# Mutating an antibody Fv against a Solirubrobacter FHA domain-containing protein

Target: MATGDSRSGGVRLVVLDGPDSGREFPLAGAFAIAIGRAEEAGIVIDDDQVSRRHALVTVFEDGARIDDLDSTNGTWVNGARIAVPHPLLEGDELRVGGTRLRLLIA

Starting Fv: VH: EVQLVQSGAEVKKPGESLKISCKGSGYTNDLSFVSWVRQMPGKGLEWMGFIFLKILSENYAPSFQGQVTISADKSISTAYLQWSSLKASDTAMYYCARIDITKPASFRISWGQGTLVTVSS VL: DIQMTQSPSSLSASVGDRVTITCRASQSVYDSLAWYQQKPGKAPKLLIYAADNLDSGVPSRFSGSGSGTDFTLTISSLQPEDFATYYCQQLKSAPPTFGQGTKVEIK

Co-folded model of the target and the binder:
């Protein structure tokens, strides 16, 4: 299915499992978006193992980066826990708590 | 109701160090960036860099990388812009701006009043 | 960096005129564009956020339009207090760059 009106395609995170499975979160339109369990996060994940303010995605001209926000359970990219700002590439699998997401670029 | 109050005007000589401040009033949200913006006399606005307050993570525009240091002290809701050795070309108005990312569809940006820095022999 | 190009660089207008200022991004910034008004010696004042949303307290004669790469700020009937320099800023990607400014002067 197309992703929307004038933004069909675009950079987005797709939830792979759990209660939010299948949900898509566009990264378009904001240079930074927080992932967390709290309502103030731009990407809200229904998962008790996700910190209220878990991770930050920052969008640059040529890509995206993810930072862990001192989360309880860590932020994981392609199976590895990150300790420093880490690039996100198309197809990368991100894990926060028990929830996996995938970065897609259309 | 968030107000940013910057430190007062500075008159300096080349080679001197300087640290100017930007203090938030009211609530300080840790999901915020504080940006520094330079405006040279008669010129436009130039983004210099920002710091993400929750983890004190910095990012600089390429032309300012290595030229200034951005830092913050969360305990007093204050961000800083610092030079180790000023040049005459650093003469400008410097603004801080807070970008609150808890509302990603409509980023709210608050500005400080500006700090005039004059660097002359 | 995403370059933001404003047009015109300056213009002269009379009270009551309709003024149009454009801003073009070097790549799509979707709706993540802000417009500011700046008067000499003062900090920029937010007018429009997310391309077409009027900030609180901004007069309704100001409007924003556009998406993607081409954006317009319109002042439907210029008032004496509107003579200022106007800037666009993209907030789609870091660094959140500004246009070079458009100075609106009294004719």
């Amino acid at each position: 299915m197309a992703t929307g009106d004038s933004r069909s395609g675009g950079v987005r995170l797709v939830v792979l499992d759990g209660p939010d499975s299948g949900r898509e979160f566009p990264l378009a339109g904001a240079f930074a978006i927080a992932i967390g369990r709290a309502e103030e996060a731009g990407i809200v994940i229904d998962d008790d193992q996700v910190s209220r303010r878990h991770a930050l995605v920052t969008v640059f001209e040529d890509g995206a980066r993810i930072d862990d926000l001192d989360s309880t359970n860590g932020t994981w990219v392609n199976g590895a826990r990150i300790a420093v700002p880490h690039p996100l590439l198309e197809g990368d699998e991100l894990r926060v708590g028990g929830t996996r997401l995938r970065l897609l670029i259309a | 109701e968030v107000q940013l109050v910057q430190s007062g005007a500075e008159v300096k000589k080349p080679g001197e160090s300087l640290k100017i401040s930007c203090k938030g009033s009211g609530y300080t949200n840790d999901l915020s960036f504080v940006s520094w913006v330079r405006q040279m006399p008669g010129k436009g606005l130039e983004w210099m860099g920002f710091i993400f307050l929750k983890i004190l993570s910095e990012n600089y525009a390429p032309s300012f990388q290595g030229q200034v240091t951005i830092s913050a002290d969360k305990s007093i809701s204050t961000a800083y812009l610092q030079w180790s050795s000023l040049k005459a070309s650093d003469t400008a108005m410097y603004y801080c701006a807070r970008i609150d990312i808890t509302k990603p569809a409509s980023f709210r940006i608050s500005w400080g009043q500006g700090t005039l820095v004059t660097v002359s022999s | 960096d995403i370059q933001m190009t404003q047009s015109p660089s300056s213009l002269s207008a009379s009270v009551g005129d309709r003024v149009t200022i454009t801003c073009r991004a070097s790549q799509s910034v979707y709706d993540s564009l802000a417009w500011y008004q700046q008067k000499p010696g003062k900090a920029p004042k937010l007018l429009i956020y997310a391309a077409d949303n009027l900030d609180s307290g901004v007069p309704s004669r100001f409007s924003g339009s556009g998406s993607g790469t081409d954006f317009t700020l319109t002042i439907s009937s210029l008032q004496p207090e509107d003579f200022a320099t106007y800037y666009c800023q993209q907030l789609k990607s870091a660094p959140p760059t500004f246009g070079q400014g458009t100075k609106v002067e009294i004719k």

Binder residues are marked HC (heavy chain) or LC (light chain) and numbered sequentially along each chain. Unmarked residues belong to the target.

The site combines hydrophobic Phe31, Leu56, Phe60 and Leu69 with charged Glu40, Arg53, Glu61 and Asp67. Initially, HC Phe33, HC Phe50, HC Ile99 and HC Phe107 gather around target Phe31, while CDR-L3 forms backbone hydrogen bonds with Phe31 and Val59. All structures and binding effects here come from computation, not experiment.

## HC Tyr55, HC Met107 and LC Asp30

After substituting tyrosine in place of HC Ile55, methionine in place of HC Phe107 and aspartate in place of LC Tyr30, predicted affinity is far lower than at the start. HC Tyr55 trades Leu69 packing for a hydrogen bond to the Asp68 backbone. HC Met107 loses Ala30 and Phe31, LC Asp30 loses Ala28 and Gly29, and the pose shifts. Removing two aromatic contacts may outweigh the new bond.

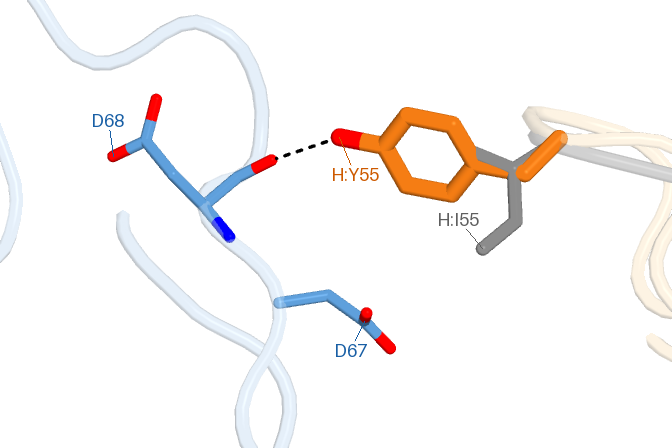
Tyrosine (orange) in place of HC Ile55 (gray, overlaid on the variant's pose), with target Asp67 and Asp68 (blue). These views use one predicted model apiece and draw its polar contacts as dashes; the text goes by what most predictions agree on, which may be fewer bonds.

## LC Ser92

Consider serine in place of LC Lys92. It is predicted to help binding and becomes the running best. The backbone bond to Phe31 persists and serine settles against Gly29, although LC Gln27 loses its hydrogen bond to Glu61. A small side chain may fit better beside this target loop.

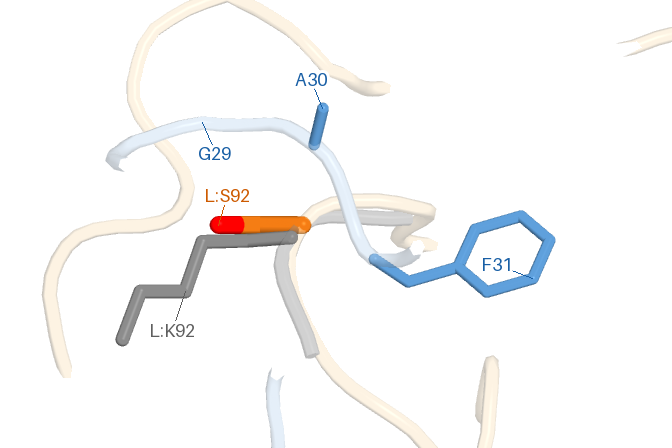
Serine in place of LC Lys92, beside target Gly29, Ala30 and Phe31.

## HC Leu52

With leucine in place of HC Phe52, modelled binding would probably be about the same, so the running best stays. Leucine only grazes Leu56 and Leu69, which the ring covered. HC Phe33 and HC Ile101 reach Leu56 and HC Leu31 reaches Leu69, perhaps compensating.

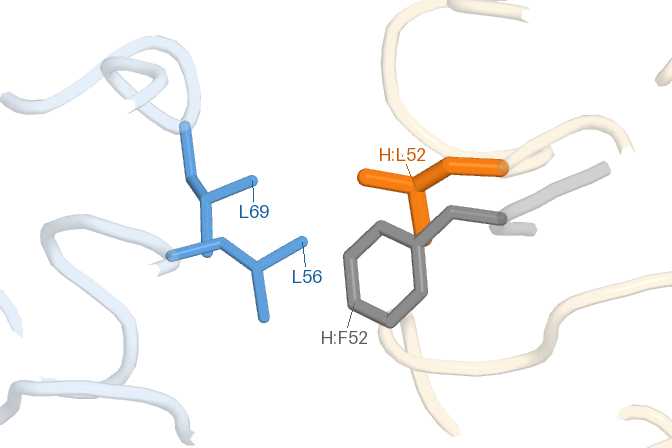
Leucine in place of HC Phe52, with target Leu56 and Leu69.

## HC Ile52 and HC Val104

In silico, isoleucine in place of HC Phe52 and valine in place of HC Pro104 should leave affinity about level, and neither is kept. Isoleucine holds Leu56 but not Leu69, while valine takes over proline's contact with Gly42. Both positions seem to accept other nonpolar shapes.

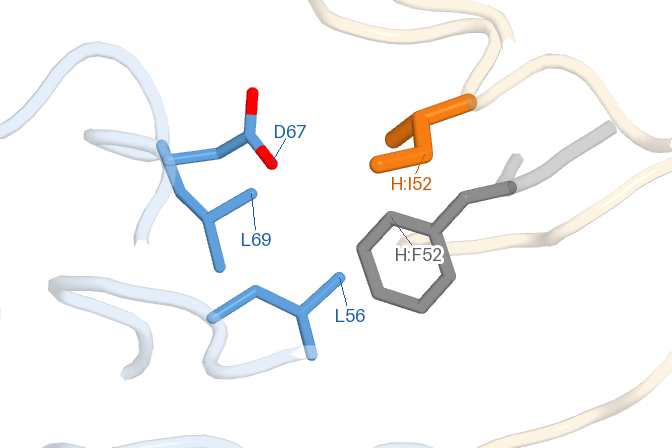
Isoleucine in place of HC Phe52, with target Leu56, Asp67 and Leu69.

## HC Met33, LC Asn27 and LC His32

Adding methionine in place of HC Phe33, asparagine in place of LC Gln27 and histidine in place of LC Ser32 is expected to weaken binding. Methionine retains Phe31 but loses Ala32, and asparagine hydrogen-bonds to Glu61. Histidine keeps the bond to the Gly29 backbone and lies against Gly29 and Ala30, while LC Ser92 loses Gly29. The missing phenyl ring or crowding at this loop could be responsible.

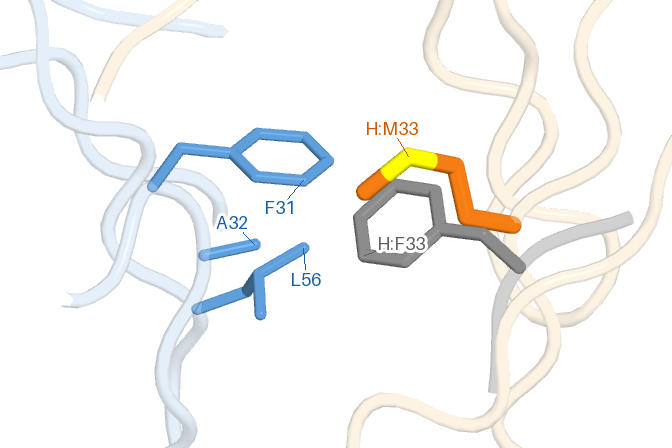
Methionine in place of HC Phe33, with target Phe31, Ala32 and Leu56.

## HC Leu54, HC Val107 and LC Trp94

After introducing leucine in place of HC Lys54, valine in place of HC Phe107 and tryptophan in place of LC Ala94, computed affinity is lower. Leucine preserves contact with Arg53 and Leu69, whereas valine keeps Phe31 but loses Ala30. Tryptophan retains the Val59 backbone bond and reaches Phe31 as HC Phe50 loses it, suggesting that its bulk disturbs the existing packing.

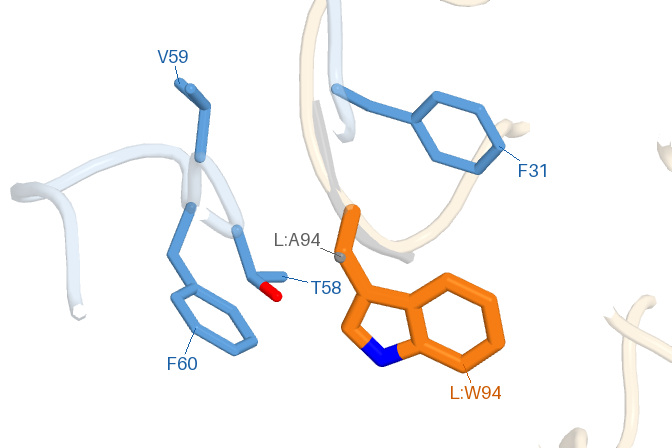
Tryptophan in place of LC Ala94, with target Phe31, Thr58, Val59 and Phe60.

## HC Gln31 and LC Trp30

Consider glutamine in place of HC Leu31 with tryptophan in place of LC Tyr30. The pair hurts predicted binding. Tryptophan keeps Ala28 and Gly29, adding Arg7 and a hydrogen bond to the Ser6 backbone. Glutamine loses Ala34 and only brushes Arg53, so the lost nonpolar packing may cost more than the larger ring gains.

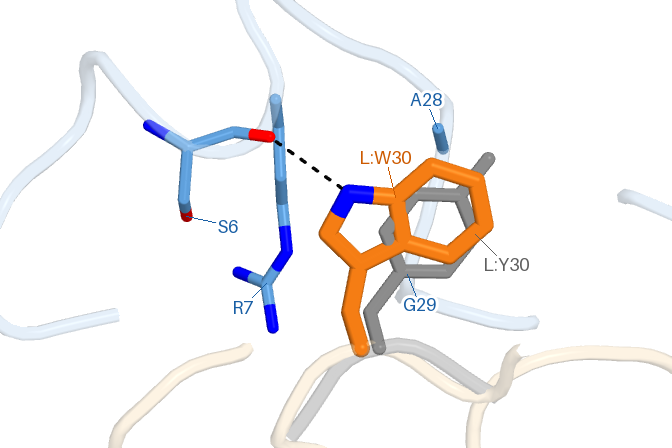
Tryptophan in place of LC Tyr30, with target Ser6, Arg7, Ala28 and Gly29.

## HC Ser102 and LC Lys91

With serine in place of HC Thr102 and lysine in place of LC Leu91, binding is predicted to be severely compromised. The original residues touch Glu40 and Phe31 respectively, but the variant cannot be placed reliably, leaving no contacts to compare. Burying a charge beside Phe31 is one plausible cost.

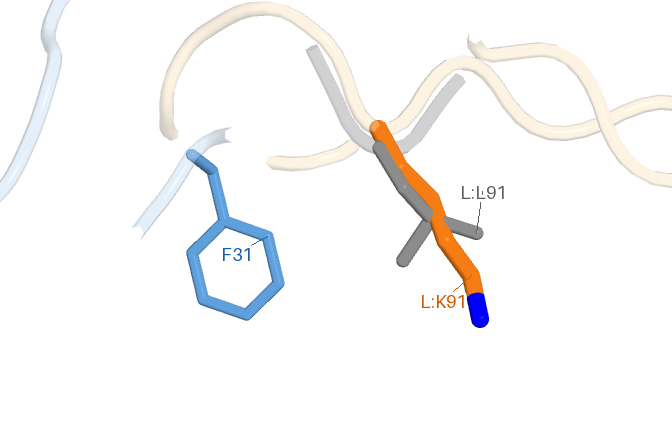
Lysine in place of LC Leu91, overlaid on the earlier design's pose beside target Phe31.

## HC Asp29, LC Arg93 and LC Leu96

Adding aspartate in place of HC Asn29, arginine in place of LC Ser93 and leucine in place of LC Pro96 should tighten predicted binding. All three join LC Ser92 in the running best. Two previously unengaged positions now meet the target: HC Asp29 makes a backbone hydrogen bond to Arg53, and LC Leu96 rests on Phe31. The long arginine extends serine's Phe60 contact to Val59 and acidic Glu61. Broader coverage may explain the gain, but no single mutation can be credited.

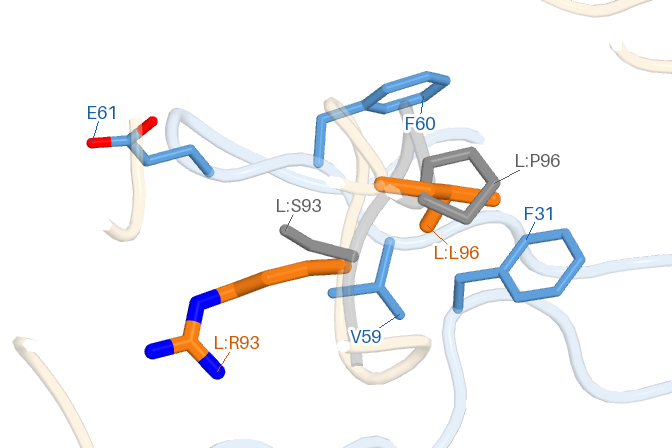
Arginine in place of LC Ser93 and leucine in place of LC Pro96, with target Phe31, Val59, Phe60 and Glu61.

## HC Arg59 and HC Asp101

After putting arginine in place of HC Asn59 and aspartate in place of HC Ile101, predicted affinity is far lower. The Fv adopts a different pose, with arginine merely skimming Phe60, where asparagine packed. Aspartate leaves isoleucine's partners, Phe31 and Ala32, for faint contact with Arg65 and Pro85. A carboxylate probably suits that hydrophobic patch poorly.

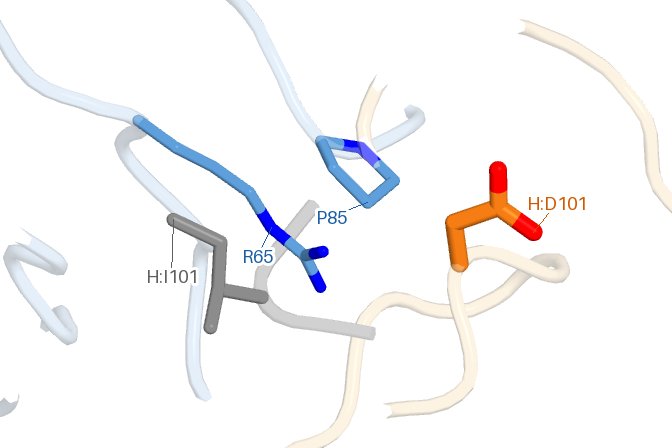
Aspartate in place of HC Ile101, with the earlier binder overlaid on the variant's pose near target Arg65 and Pro85.

## HC Phe31, HC Ser50 and LC Ile32

Take phenylalanine in place of HC Leu31, serine in place of HC Phe50 and isoleucine in place of LC Ser32. Together they greatly hurt modelled binding. No dependable pose emerges, so any explanation is tentative. Serine removes a ring that touches target Phe31 and Phe60, isoleucine lacks a hydroxyl to offer Gly29, and phenylalanine adds bulk near Arg53.

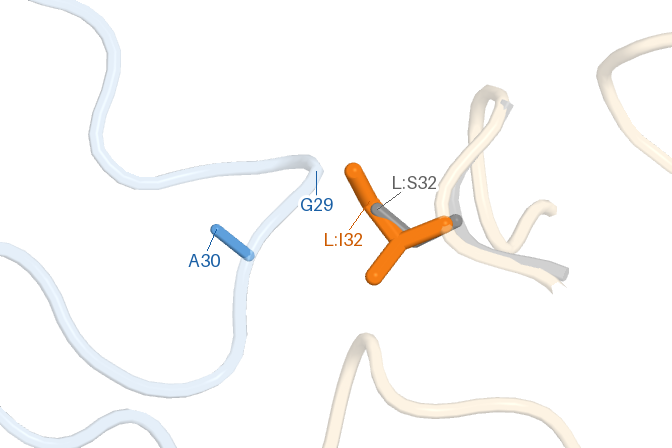
Isoleucine in place of LC Ser32, overlaid on the earlier design's pose beside target Gly29 and Ala30.

## HC Leu52 and HC Met53

With leucine in place of HC Phe52 and methionine in place of HC Leu53, binding is expected to improve, and both enter the running best. HC Leu52 keeps Leu56 but loses Leu69, and neither residue at HC position 53 steadily touches the target. Elsewhere, HC Phe107 regains Ala30 and LC Leu91 packs against Phe31. HC Leu52 alone is about neutral in an earlier background, and the direct contacts do not explain this gain.

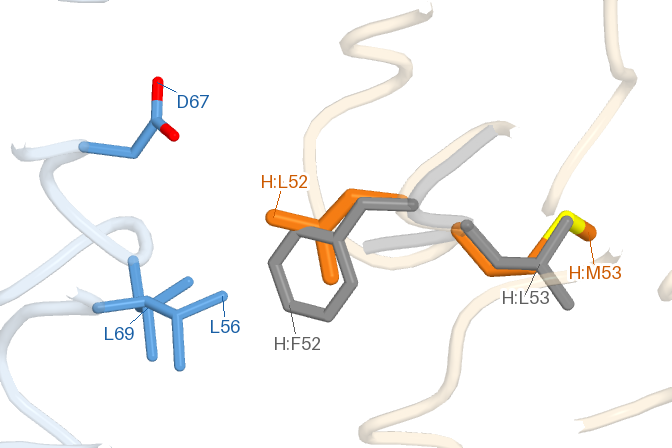
Leucine in place of HC Phe52 and methionine in place of HC Leu53, with target Leu56, Asp67 and Leu69.

## HC Gln31 and LC His32

In silico, glutamine in place of HC Leu31 and histidine in place of LC Ser32 should lower affinity. Glutamine keeps Arg53 but loses Leu69, and histidine exchanges the Gly29 hydrogen bond for packing against Gly29 and Ala30. Both also occur in earlier variants with weaker predicted binding, though neither is tested alone.

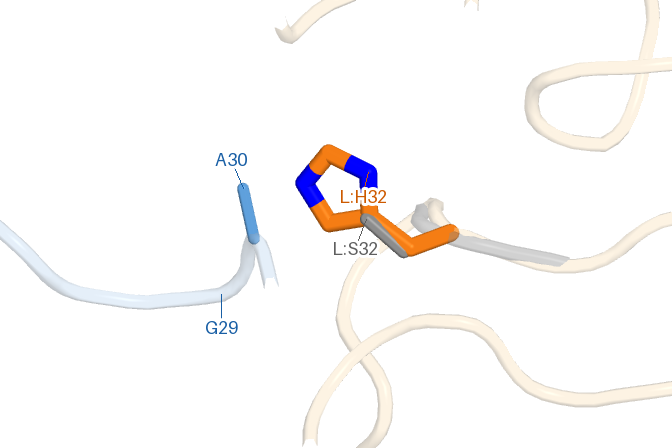
Histidine in place of LC Ser32, with target Gly29 and Ala30.

## LC Asp91

Adding aspartate in place of LC Leu91 should make computed binding weaker. The backbone bond to Phe31 survives, but packing against that residue disappears, and HC Phe107 loses Ala30. This single mutation suggests that the nonpolar side chain matters in its own right.

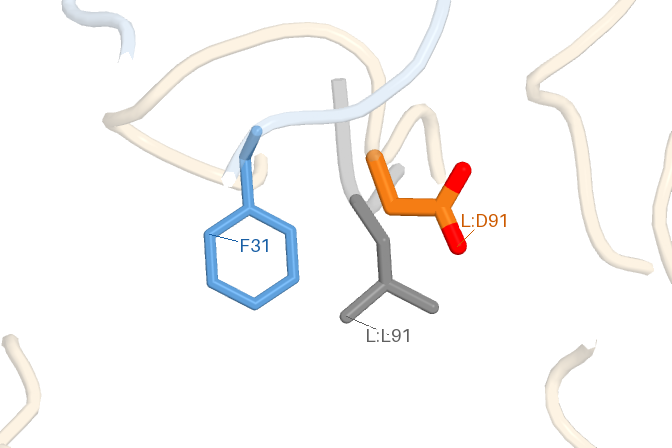
Aspartate in place of LC Leu91, beside target Phe31.

## HC Gly104

After substituting glycine in place of HC Pro104, predicted affinity is about the same, and proline stays. Proline lies across Glu40, Ala41 and Gly42, whereas glycine scarcely reaches Glu40. That packing apparently contributes little.

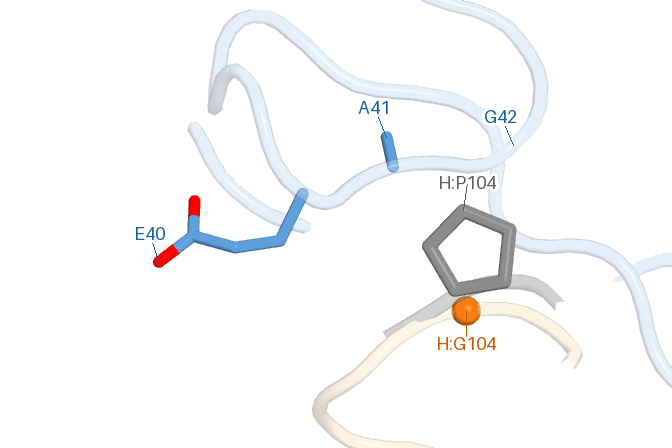
Glycine in place of HC Pro104, with target Glu40, Ala41 and Gly42.

## LC Tyr32 and LC Thr91

Consider tyrosine in place of LC Ser32 with threonine in place of LC Leu91. The pair is predicted to hurt binding. Tyrosine covers Gly29 and Ala30 without serine's hydrogen bond. Threonine, like aspartate, keeps only the backbone bond to Phe31. Either loss could matter.

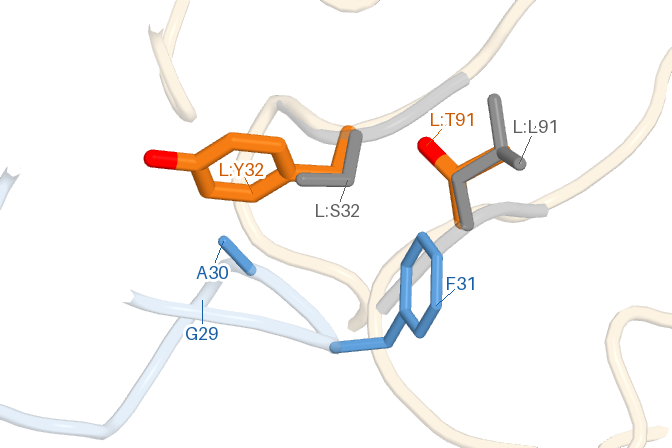
Tyrosine in place of LC Ser32 and threonine in place of LC Leu91, with target Gly29, Ala30 and Phe31.

## LC Gly92

With glycine in place of LC Ser92, modelled binding would probably be little changed, so serine stays. Both form the backbone bond to Phe31, which needs no side chain.

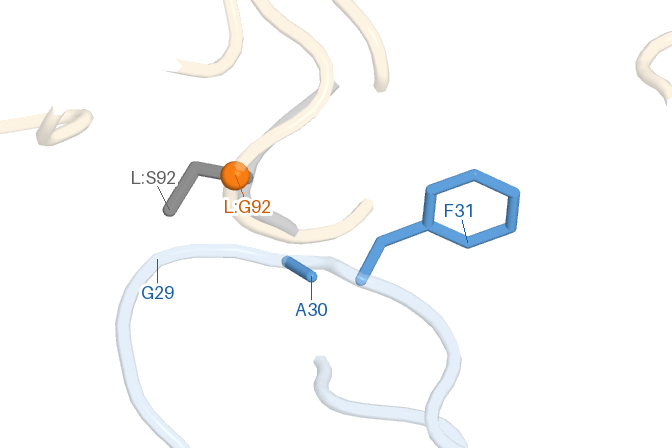
Glycine in place of LC Ser92, with target Gly29, Ala30 and Phe31.

## The final design

The overall best carries HC Asp29, HC Leu52, HC Met53, LC Ser92, LC Arg93 and LC Leu96. It is predicted to bind far better than the start, through a confidently modelled interface in which HC Asp29 forms a salt bridge with Arg53.

Final Fv: VH: EVQLVQSGAEVKKPGESLKISCKGSGYTDDLSFVSWVRQMPGKGLEWMGFILMKILSENYAPSFQGQVTISADKSISTAYLQWSSLKASDTAMYYCARIDITKPASFRISWGQGTLVTVSS VL: DIQMTQSPSSLSASVGDRVTITCRASQSVYDSLAWYQQKPGKAPKLLIYAADNLDSGVPSRFSGSGSGTDFTLTISSLQPEDFATYYCQQLSRAPLTFGQGTKVEIK

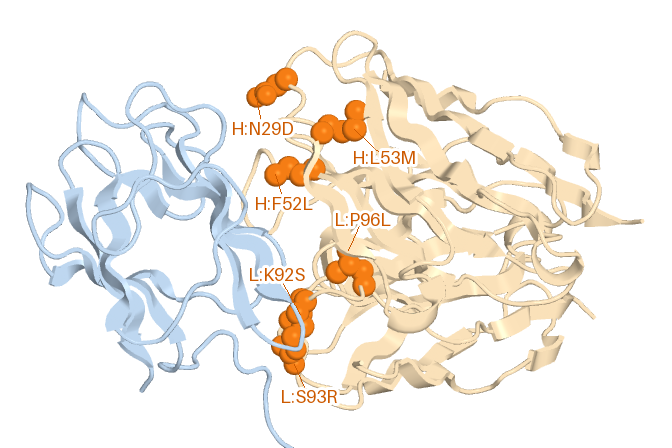
The final complex, with the target pale blue, the binder pale orange and the mutated side chains as orange spheres.

## What this target wants from a binder

The predictions favor a nonpolar enclosure for target Phe31: rings at HC Phe33, HC Phe50 and HC Phe107, and aliphatic chains at HC Ile99, HC Ile101, LC Leu91 and LC Leu96. Of these, only LC Leu91 is probed by a single mutation. They also favor CDR-L3 backbone bonds to Phe31 and Val59, with a small residue at LC position 92.

Around that core, combined mutations support LC Ser32 and LC Tyr30 beside Gly29, LC Arg93 along Val59 to Glu61, and acidic HC Asp29 with nonpolar HC Leu31 near Arg53. HC position 52 accepts several hydrophobic residues near Leu56, with leucine favored alongside HC Met53, and HC position 104 is tolerant.

The predictions argue against placing charges beside target Phe31, stripping away the rings around it, or enlarging LC Ser32, even when a variant gains contacts elsewhere.